The target was flavodoxin.

Target sequence: MKKILVMIPLLFLFAGCRSDEETRENEASTDNSITTTSEVKNPEGDGKTLVAYFSHPVGTELDVTTGASVMEVNGEYLGLVEQTANWIAEEVKADQFRIQANKAYPDDIGELIDEAIDEKDESQRPELASEIENFGQYETIYLGYPIWNGDFPMAFYTFLESYDFAGKTVIPFNVHGGSGLARTVETLTEELPNATVVPNALSISRSDISDSRQEVLDWVEQVQE

Starting binder sequence: QLSMEKLIQKLIRKYLKEQGYEALDIQVWQRGPNIWKAVVLLDNGKNARLQIDKEKIDGEDTLKLYNALEGSGGEILAEMTIEELENL

Structure prediction before any mutation:
């Protein structure tokens, strides 16, 4: 049975006795399906390194003038943080985990930005669509994220708060639209006081990402030493 | 040669600095062939919402900045050619 972190609040109460007014099929039928596991084991790895990332691309068309958050890879459109995570995980033979909120975000980038602002202003913690079975096995965590309203996406905070990072090495990387890392490395250090947060974080502008594979690989060599 | 997003961010940062603000985050997206929207996180913790129109004026591609609520019917907050922005 999948751990129903997102649905636990809905199942706490028999308040209606007939919780049939839960017409969750409307929300569950979006293209943000939770039927696929977000965790991918790397058979070439030793199970000690994880790349965990939040990637929520908007728009499925290439549009270099809008700061689109996708790129085409082998006939598919991938989020830019996801592509960066794939390069890292391949290089270090890491397992991967996609941090995904169990909610449908708008397809329109303007509406997404507004929702991101509201989530932050309200200090929301959206429930995650999936979880990692044995987080304790990992010794090194690469953490990947975009910048939403000068910060992490609020679901990324849900992830940070859901697991114990004590004794682990945390290596940040981001893809951004011009904000760089913002204060996110400082924030990670504050949120994860018992982890070693590596200060040499990777920060790539989304307008540069398609030409950045070698930069990513060079950075990985630097942070592994 | 800078992308349109980078040119728009330079225009926005220049204007905001003249108004006494630093932009902590700028999100820019296109709404039409010559129309962009932006949301900016200011250093006072508030968001500014802006619109950018591109027009050719006297043969020069020019970016005009507006408050997004008023759009092009409102006050021009800042105006610079693309050539000027590339040379900032």
């Amino acid at each position: 049975m999948k751990k129903i972190l997102v649905m636990i609040p809905l199942l706490f109460l028999f308040a209606g006795c007939r919780s049939d007014e839960e017409t969750r099929e409307n929300e569950a039928s979006t293209d943000n399906s939770i039927t696929t596991t977000s965790e991918v084991k790397n058979p070439e790895g030793d199970g000690k390194t994880l790349v965990a990332y939040f990637s929520h691309p908007v728009g499925t068309e290439l549009d270099v003038t809008t700061g689109a958050s996708v790129m085409e890879v082998n006939g598919e459109y991938l989020g830019l943080v996801e592509q960066t995570a794939n390069w890292i995980a391949e290089e270090v033979k890491a397992d991967q985990f996609r941090i995904q909120a169990n909610k449908a975000y708008p397809d329109d980038i303007g509406e997404l930005i507004d929702e991101a602002i509201d989530e932050k202003d309200e200090s929301q913690r959206p429930e995650l669509a999936s979880e990692i079975e044995n987080f304790g096995q990992y010794e090194t965590i690469y953490l990947g994220y975009p910048i939403w309203n000068g910060d992490f996406p609020m679901a990324f905070y849900t992830f940070l708060e859901s697991y114990d990072f004590a004794g682990k090495t945390v290596i940040p990387f981001n893809v951004h639209g011009g904000s760089g890392l913002a204060r996110t490395v400082e924030t990670l250090t504050e949120e994860l006081p018992n982890a070693t947060v590596v200060p040499n974080a990777l920060s790539i502008s989304r307008s540069d990402i398609s030409d950045s594979r070698q930069e990513v690989l060079d950075w990985v060599e630097q942070v592994q030493e | 040669q800078l992308s349109m997003e980078k040119l728009i961010q330079k225009l926005i940062r220049k204007y905001l600095k003249e108004q006494g603000y630093e932009a902590l985050d700028i999100q820019v997206w296109q709404r039409g062939p010559n129309i962009w929207k932006a949301v900016v996180l200011l250093d006072n913790g508030k968001n500014a919402r802006l619109q950018i129109d591109k027009e050719k004026i006297d043969g020069e591609d020019t970016l005009k900045l507006y408050n997004a609520l008023e759009g092009s019917g409102g006050e021009i907050l800042a105006e610079m050619t693309i050539e000027e922005l590339e040379n900032l």

All structures and outcomes reported here came from computational prediction, and none was measured in an experiment.

The binder with Glu5 changed to Asp was predicted to bind the target far more avidly than the starting design. In the binder's first helix, both acids formed a salt bridge with target Arg206, while a hydrogen bond from binder Lys6 to target Ser207 disappeared in the mutant. The contacts alone did not explain the gain, although the shorter Asp may hold the same charge pair with less side-chain freedom to lose. Asp5 was carried forward.

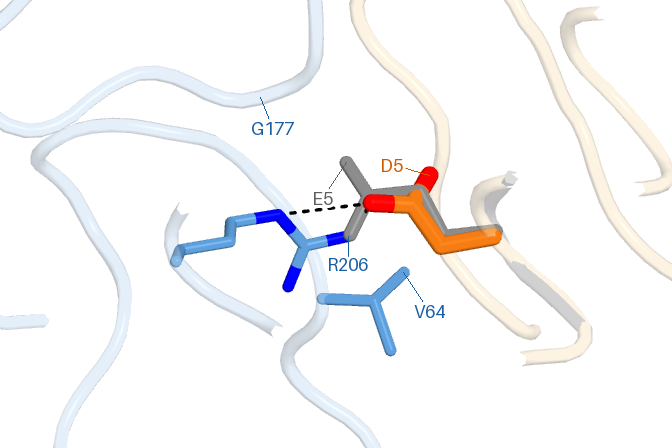
Glu5 to Asp beside target Val64, Gly177 and Arg206, with the old binder laid onto the new pose, the old side chain gray, the new one orange and target residues blue. In every panel, a dashed line is a polar contact in that particular model; only those that persist from model to model count as bonds in the text.

The Asp25 to Thr mutant was modelled as a far worse binder than the best design so far. From the first strand, Asp25 had rested against target Asn149 and Gly150 and hydrogen-bonded to their backbone and to target Ser179. With Thr, the binder could not be placed reliably on the target. A carboxylate can accept several hydrogen bonds at once, which a neutral, branched Thr probably could not reproduce. Asp25 was retained.

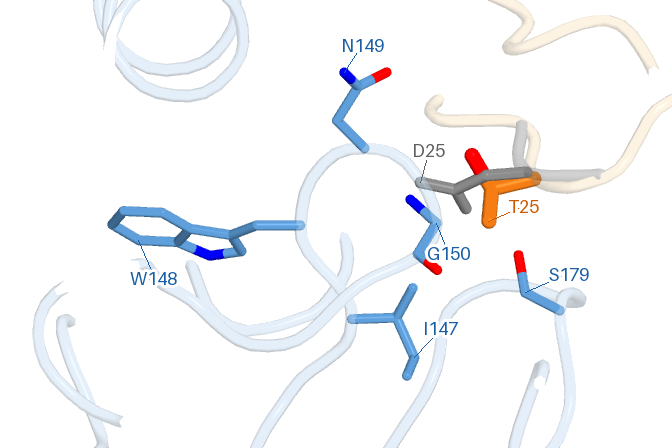
Asp25 to Thr, laid onto the earlier design's pose, with target Ile147 to Gly150 and Ser179.

In the Arg49 to Pro mutant, the predicted association was far weaker than in the best design so far. Arg49, in the third strand, had formed a salt bridge with target Asp114 and lain against the like-charged target Arg18. Pro only grazed target Phe14, and the binder moved. Because proline lacks a backbone NH and fits poorly in strands, the loss may have reflected distortion as well as the missing bond to Asp114. Arg49 stayed.

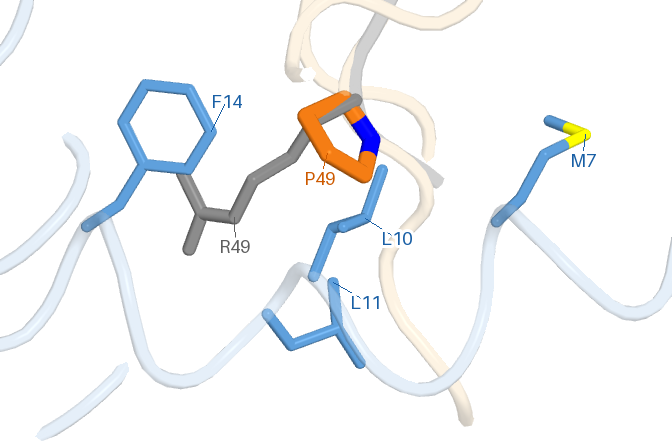
Arg49 to Pro, with the old binder laid onto the new pose, near target Met7, Leu10, Leu11 and Phe14.

For the Leu69 to Phe mutant, the computed affinity declined sharply. Leu69 lay in a binder loop and had only brushed target Ala15, and Phe made no lasting contact. So marginal an interaction did not account for so large an effect, though the bulkier ring might have disturbed the binder's own packing. The substitution was dropped.

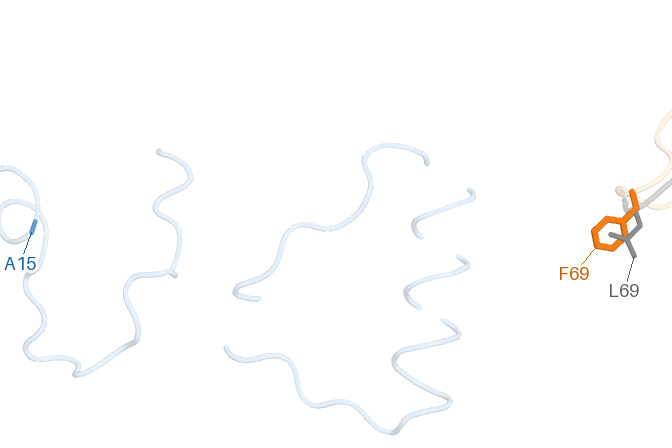
Leu69 to Phe, shown with target Ala15.

Relative to the best design so far, changing Gln27 to Trp seemed to leave predicted complex formation unaffected. Gln27, in the first strand, had leaned on target Ile113. The indole also reached target Ile117, Trp148 and Asn149, and the binder shifted position. Any benefit from covering more surface may have been offset by that rearrangement, and Gln27 was kept.

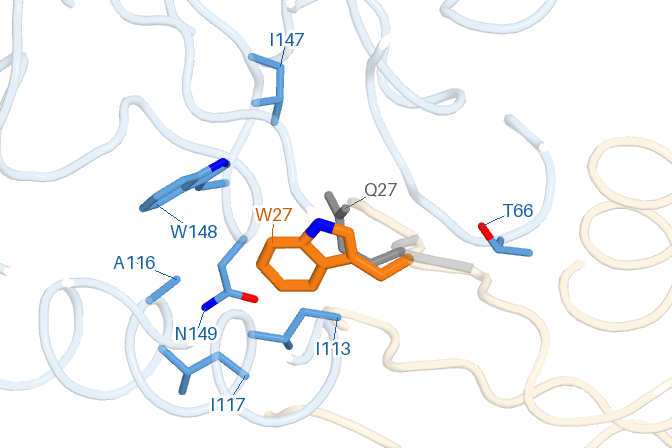
Gln27 to Trp among target residues including Ile113, Ile117, Trp148 and Asn149.

After the substitution of Gln9 to Asn, the predicted affinity was higher. Both amides, projecting from the first helix, hydrogen-bonded to the backbone of target Gly177. New hydrogen bonds joined binder Ser3 to target Ser207 and the backbone of binder Ile26 to target Ser179, and binder Arg49 came to rest against target Gly16. The shorter side chain may have let the binder settle closer while preserving the original bond. Asn9 was carried forward alongside Asp5.

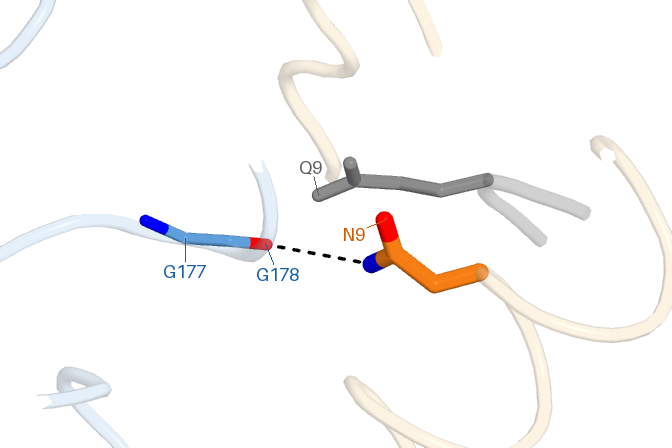
Gln9 to Asn next to target Gly177 and Gly178.

The binder with Leu24 changed to Ser was expected to bind far less avidly than the best design so far. Leu24, in the first strand, had made only glancing contact with target Ser179, yet the mutant had no dependable binding arrangement. Direct contact explained little here. The hydrophobic side chain may instead have braced the segment that presents the neighbouring Asp25. Leu24 was retained.

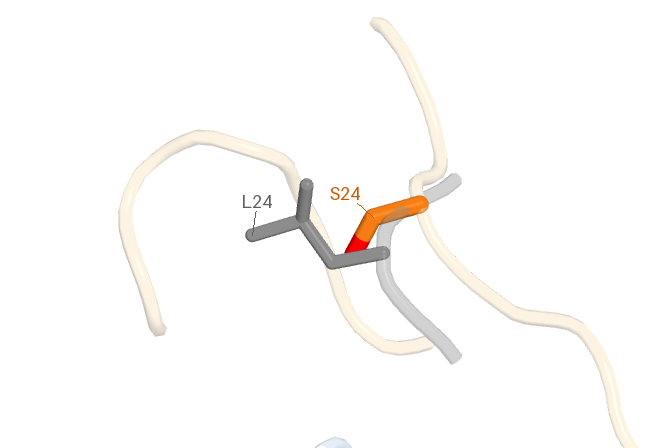
Leu24 to Ser, with no target residue near enough to be drawn.

The Glu75 to Thr mutant was predicted to be about as good a binder as the best design so far. This loop residue had scarcely reached target Val6, and Thr had no persistent partner. Binder Arg49 also left target Gly16, suggesting that neither peripheral contact contributed much. The substitution was not adopted.

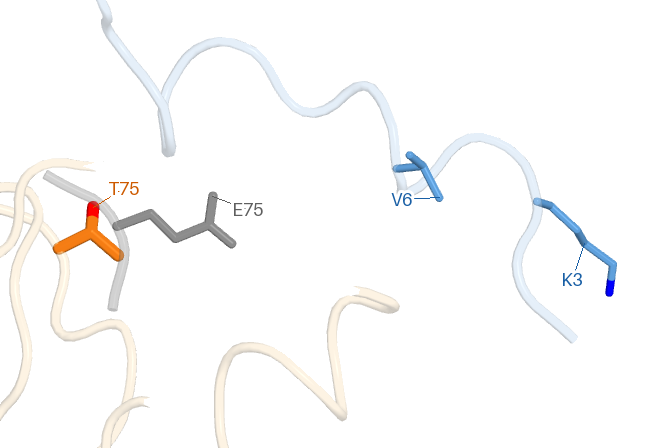
Glu75 to Thr, shown with target Lys3 and Val6.

In the Leu41 to Ser mutant, modelled binding was far weaker than in the best design so far. Leu41, in the second strand, had lightly touched target Lys120, Asn149 and Gly150, whereas Ser sat against Asn149. Binder Gln27 exchanged a hydrogen bond to the backbone of target Ile147 for one to Asn149, and binder Asp25 gained contact with Ile147. Binder Asn47 lost its hydrogen bond to Asn149, and binder Arg49 its contact with target Gly16. The bulk of Leu may have organized and shielded this polar network, and it was kept.

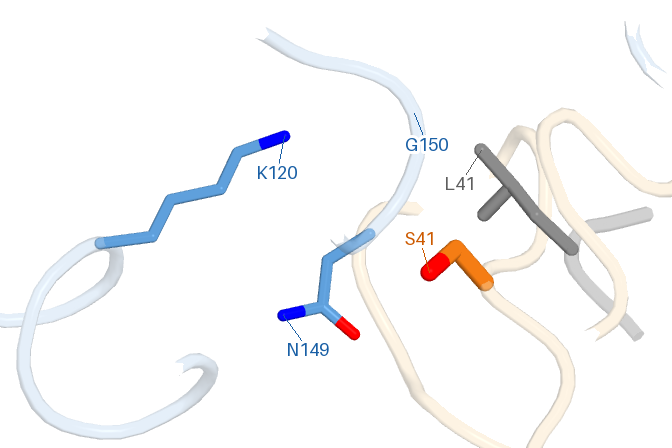
Leu41 to Ser beside target Lys120, Asn149 and Gly150.

For the Met80 to Glu mutant, the computed affinity held steady. Met80, in the fifth strand, had just reached target Lys2, but Glu formed no stable contact despite its complementary charge. The binder shifted, and its Arg49 parted from target Gly16. The position appeared to lie outside the working interface, and Met80 remained.

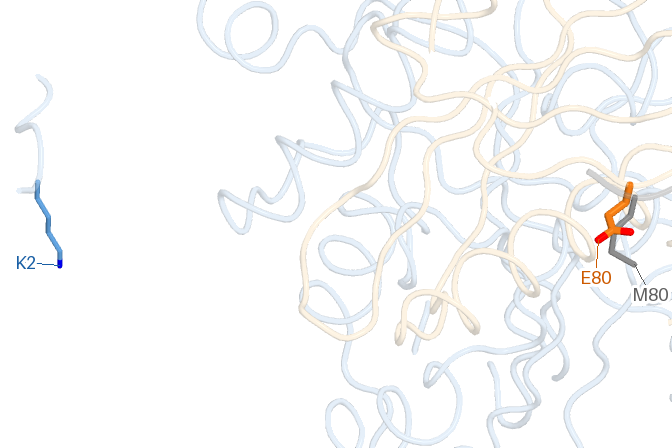
Met80 to Glu, shown with target Lys2.

Relative to the best design so far, changing Ile26 to Ser was predicted to disfavor complex formation. This first-strand position hydrogen-bonded to target Ser179 through its backbone in both designs, so the contacts did not explain the decline. Ile favors strand conformations and packs well in protein cores, and Ser may have supported the strand less firmly. Ile26 was retained.

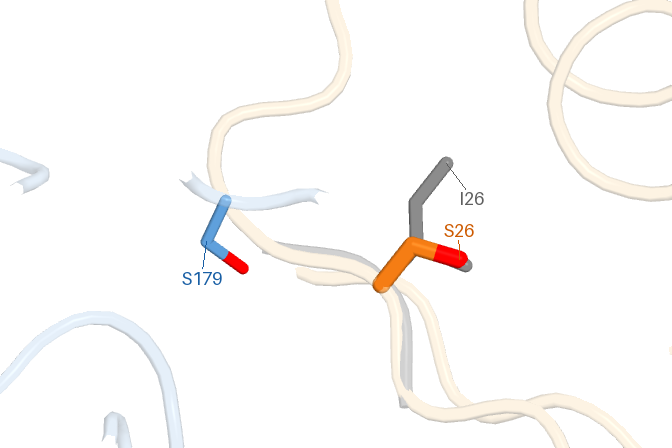
Ile26 to Ser next to target Ser179.

After the substitution of Asn67 to Phe, the modelled affinity was essentially the same. Asn67, in the fourth strand, had skimmed target Leu13, and Phe found no consistent partner. The binder moved, and its Arg49 lost contact with target Gly16. An added hydrophobic group apparently offered nothing without a target surface to cover, and Asn67 stayed.

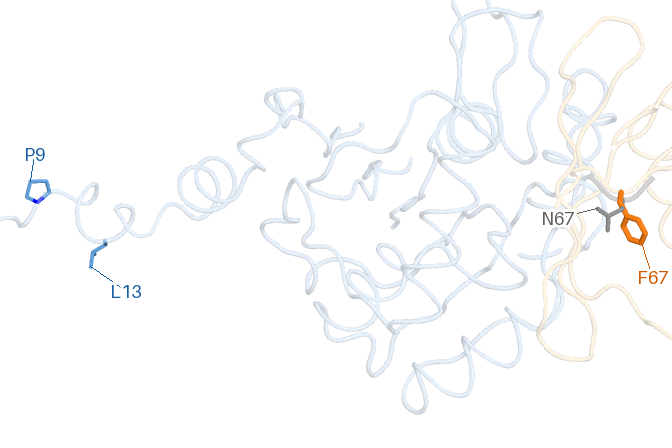
Asn67 to Phe, shown with target Pro9 and Leu13.

The binder with Arg49 changed to Tyr was expected to bind about as avidly as the best design so far. A hydrogen bond to target Asp114 replaced the salt bridge. The contact with target Gly16 was lost, as was the hydrogen bond from binder Gln27 to the backbone of target Ile147. Taken with the Pro mutant, this suggested that a strand-compatible hydrogen-bond donor sufficed here, even without a positive charge. Arg49 was kept.

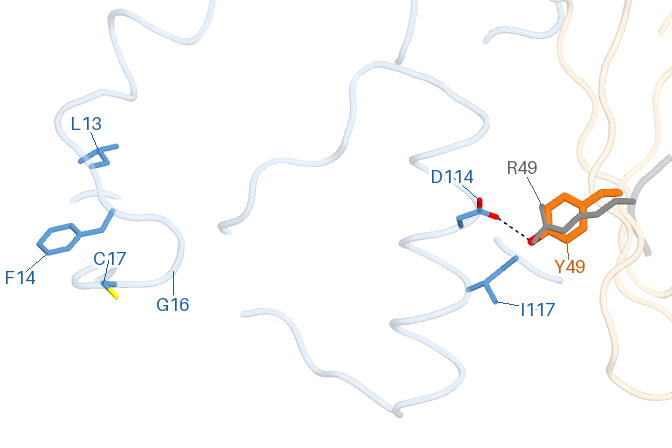
Arg49 to Tyr among target residues including Gly16, Asp114 and Ile117.

The Trp29 to Tyr mutant was modelled as a better binder than the best design so far. From the first strand, both rings lay against Ile109, Gly110 and Ile113 on a target helix, where the glycine leaves room for a flat side chain. Elsewhere, binder Arg49 lost contact with target Gly16. The unchanged partners of the ring left the gain unexplained, although the smaller Tyr may have fitted the patch more comfortably. Tyr29 was carried forward with Asp5 and Asn9.

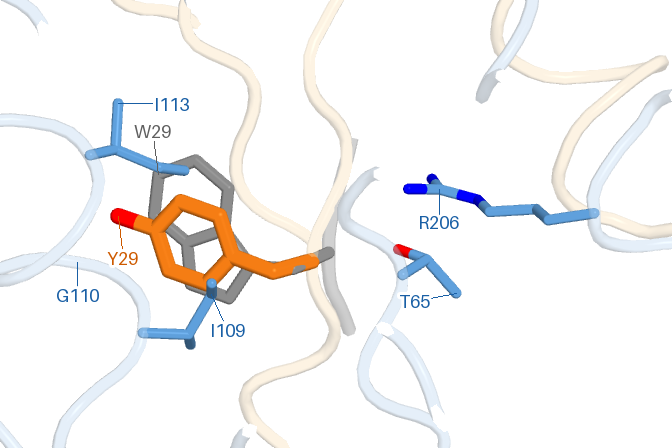
Trp29 to Tyr with target Thr65, Ile109, Gly110, Ile113 and Arg206.

In the Gln30 to Val mutant, the predicted association was far weaker than in the best design so far. Gln30, in the first strand, had only lightly met target Asp63 and Thr65, but with Val the binder's placement became uncertain. A long polar side chain may suit these polar neighbours better than a short hydrophobic one, though such faint contacts did not explain the size of the loss. Gln30 was retained.

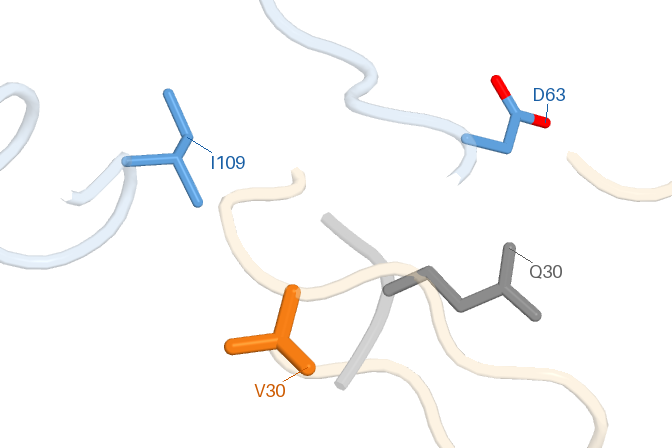
Gln30 to Val, laid onto the earlier design's pose, with target Asp63 and Ile109.

For the Ile26 to Asn mutant, the computed affinity declined. The backbone hydrogen bond to target Ser179 gave way to a slight contact with target Gly177, the binder shifted, and its Asn47 lost the hydrogen bond to target Asn149. Since Ser had kept the backbone bond and still fared worse than Ile, the likelier common cause was the loss of a hydrophobic, strand-favoring side chain. Ile26 stayed.

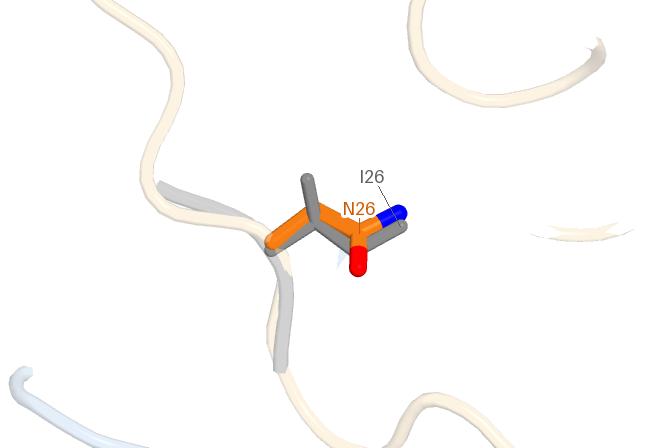
Ile26 to Asn, with no target residue within drawing range.

The best design overall combined Glu5 to Asp, Gln9 to Asn and Trp29 to Tyr. It was predicted to bind far better than the starting design, and its interface was modelled with confidence.

Final binder sequence: QLSMDKLINKLIRKYLKEQGYEALDIQVYQRGPNIWKAVVLLDNGKNARLQIDKEKIDGEDTLKLYNALEGSGGEILAEMTIEELENL

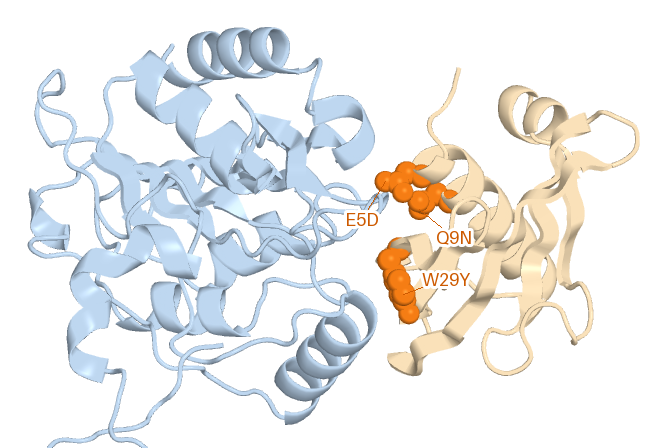
The whole final complex, with the target pale blue, the binder pale orange and the side chains that differ from the start as orange spheres.

Overall, the predictions favored a binder that engaged flavodoxin mainly through its first helix and first strand. In the helix, they favored short polar side chains: Asp5 against target Arg206 and Asn9 against the backbone of target Gly177. Nearby, binder Ser3, Lys6 and Arg13 bonded to target Ser207, Asp208 and Gly178, respectively, although these positions were not varied. In the strand, they favored Asp25 for its hydrogen bonds to target Asn149, Gly150 and Ser179, and Tyr over Trp at position 29 for the patch formed by target Ile109, Gly110 and Ile113. Binder Arg31, also unvaried, paired with target Asp108. In the other strands, the predictions favored Leu41 beside target Asn149 and a hydrogen-bond donor at position 49, either Arg or Tyr, facing target Asp114.

The predictions disfavored Thr at binder position 25, Val at 30, Pro at 49 and Phe at 69. They also disfavored small polar replacements for Leu24, Ile26 and Leu41, which probably supported the binding surface despite limited side-chain contact with the target. Extra bulk at position 27 and the peripheral substitutions at 67, 75 and 80 brought no benefit. Each predicted gain came from a somewhat smaller side chain that kept the chemical character and target partners of the one it replaced.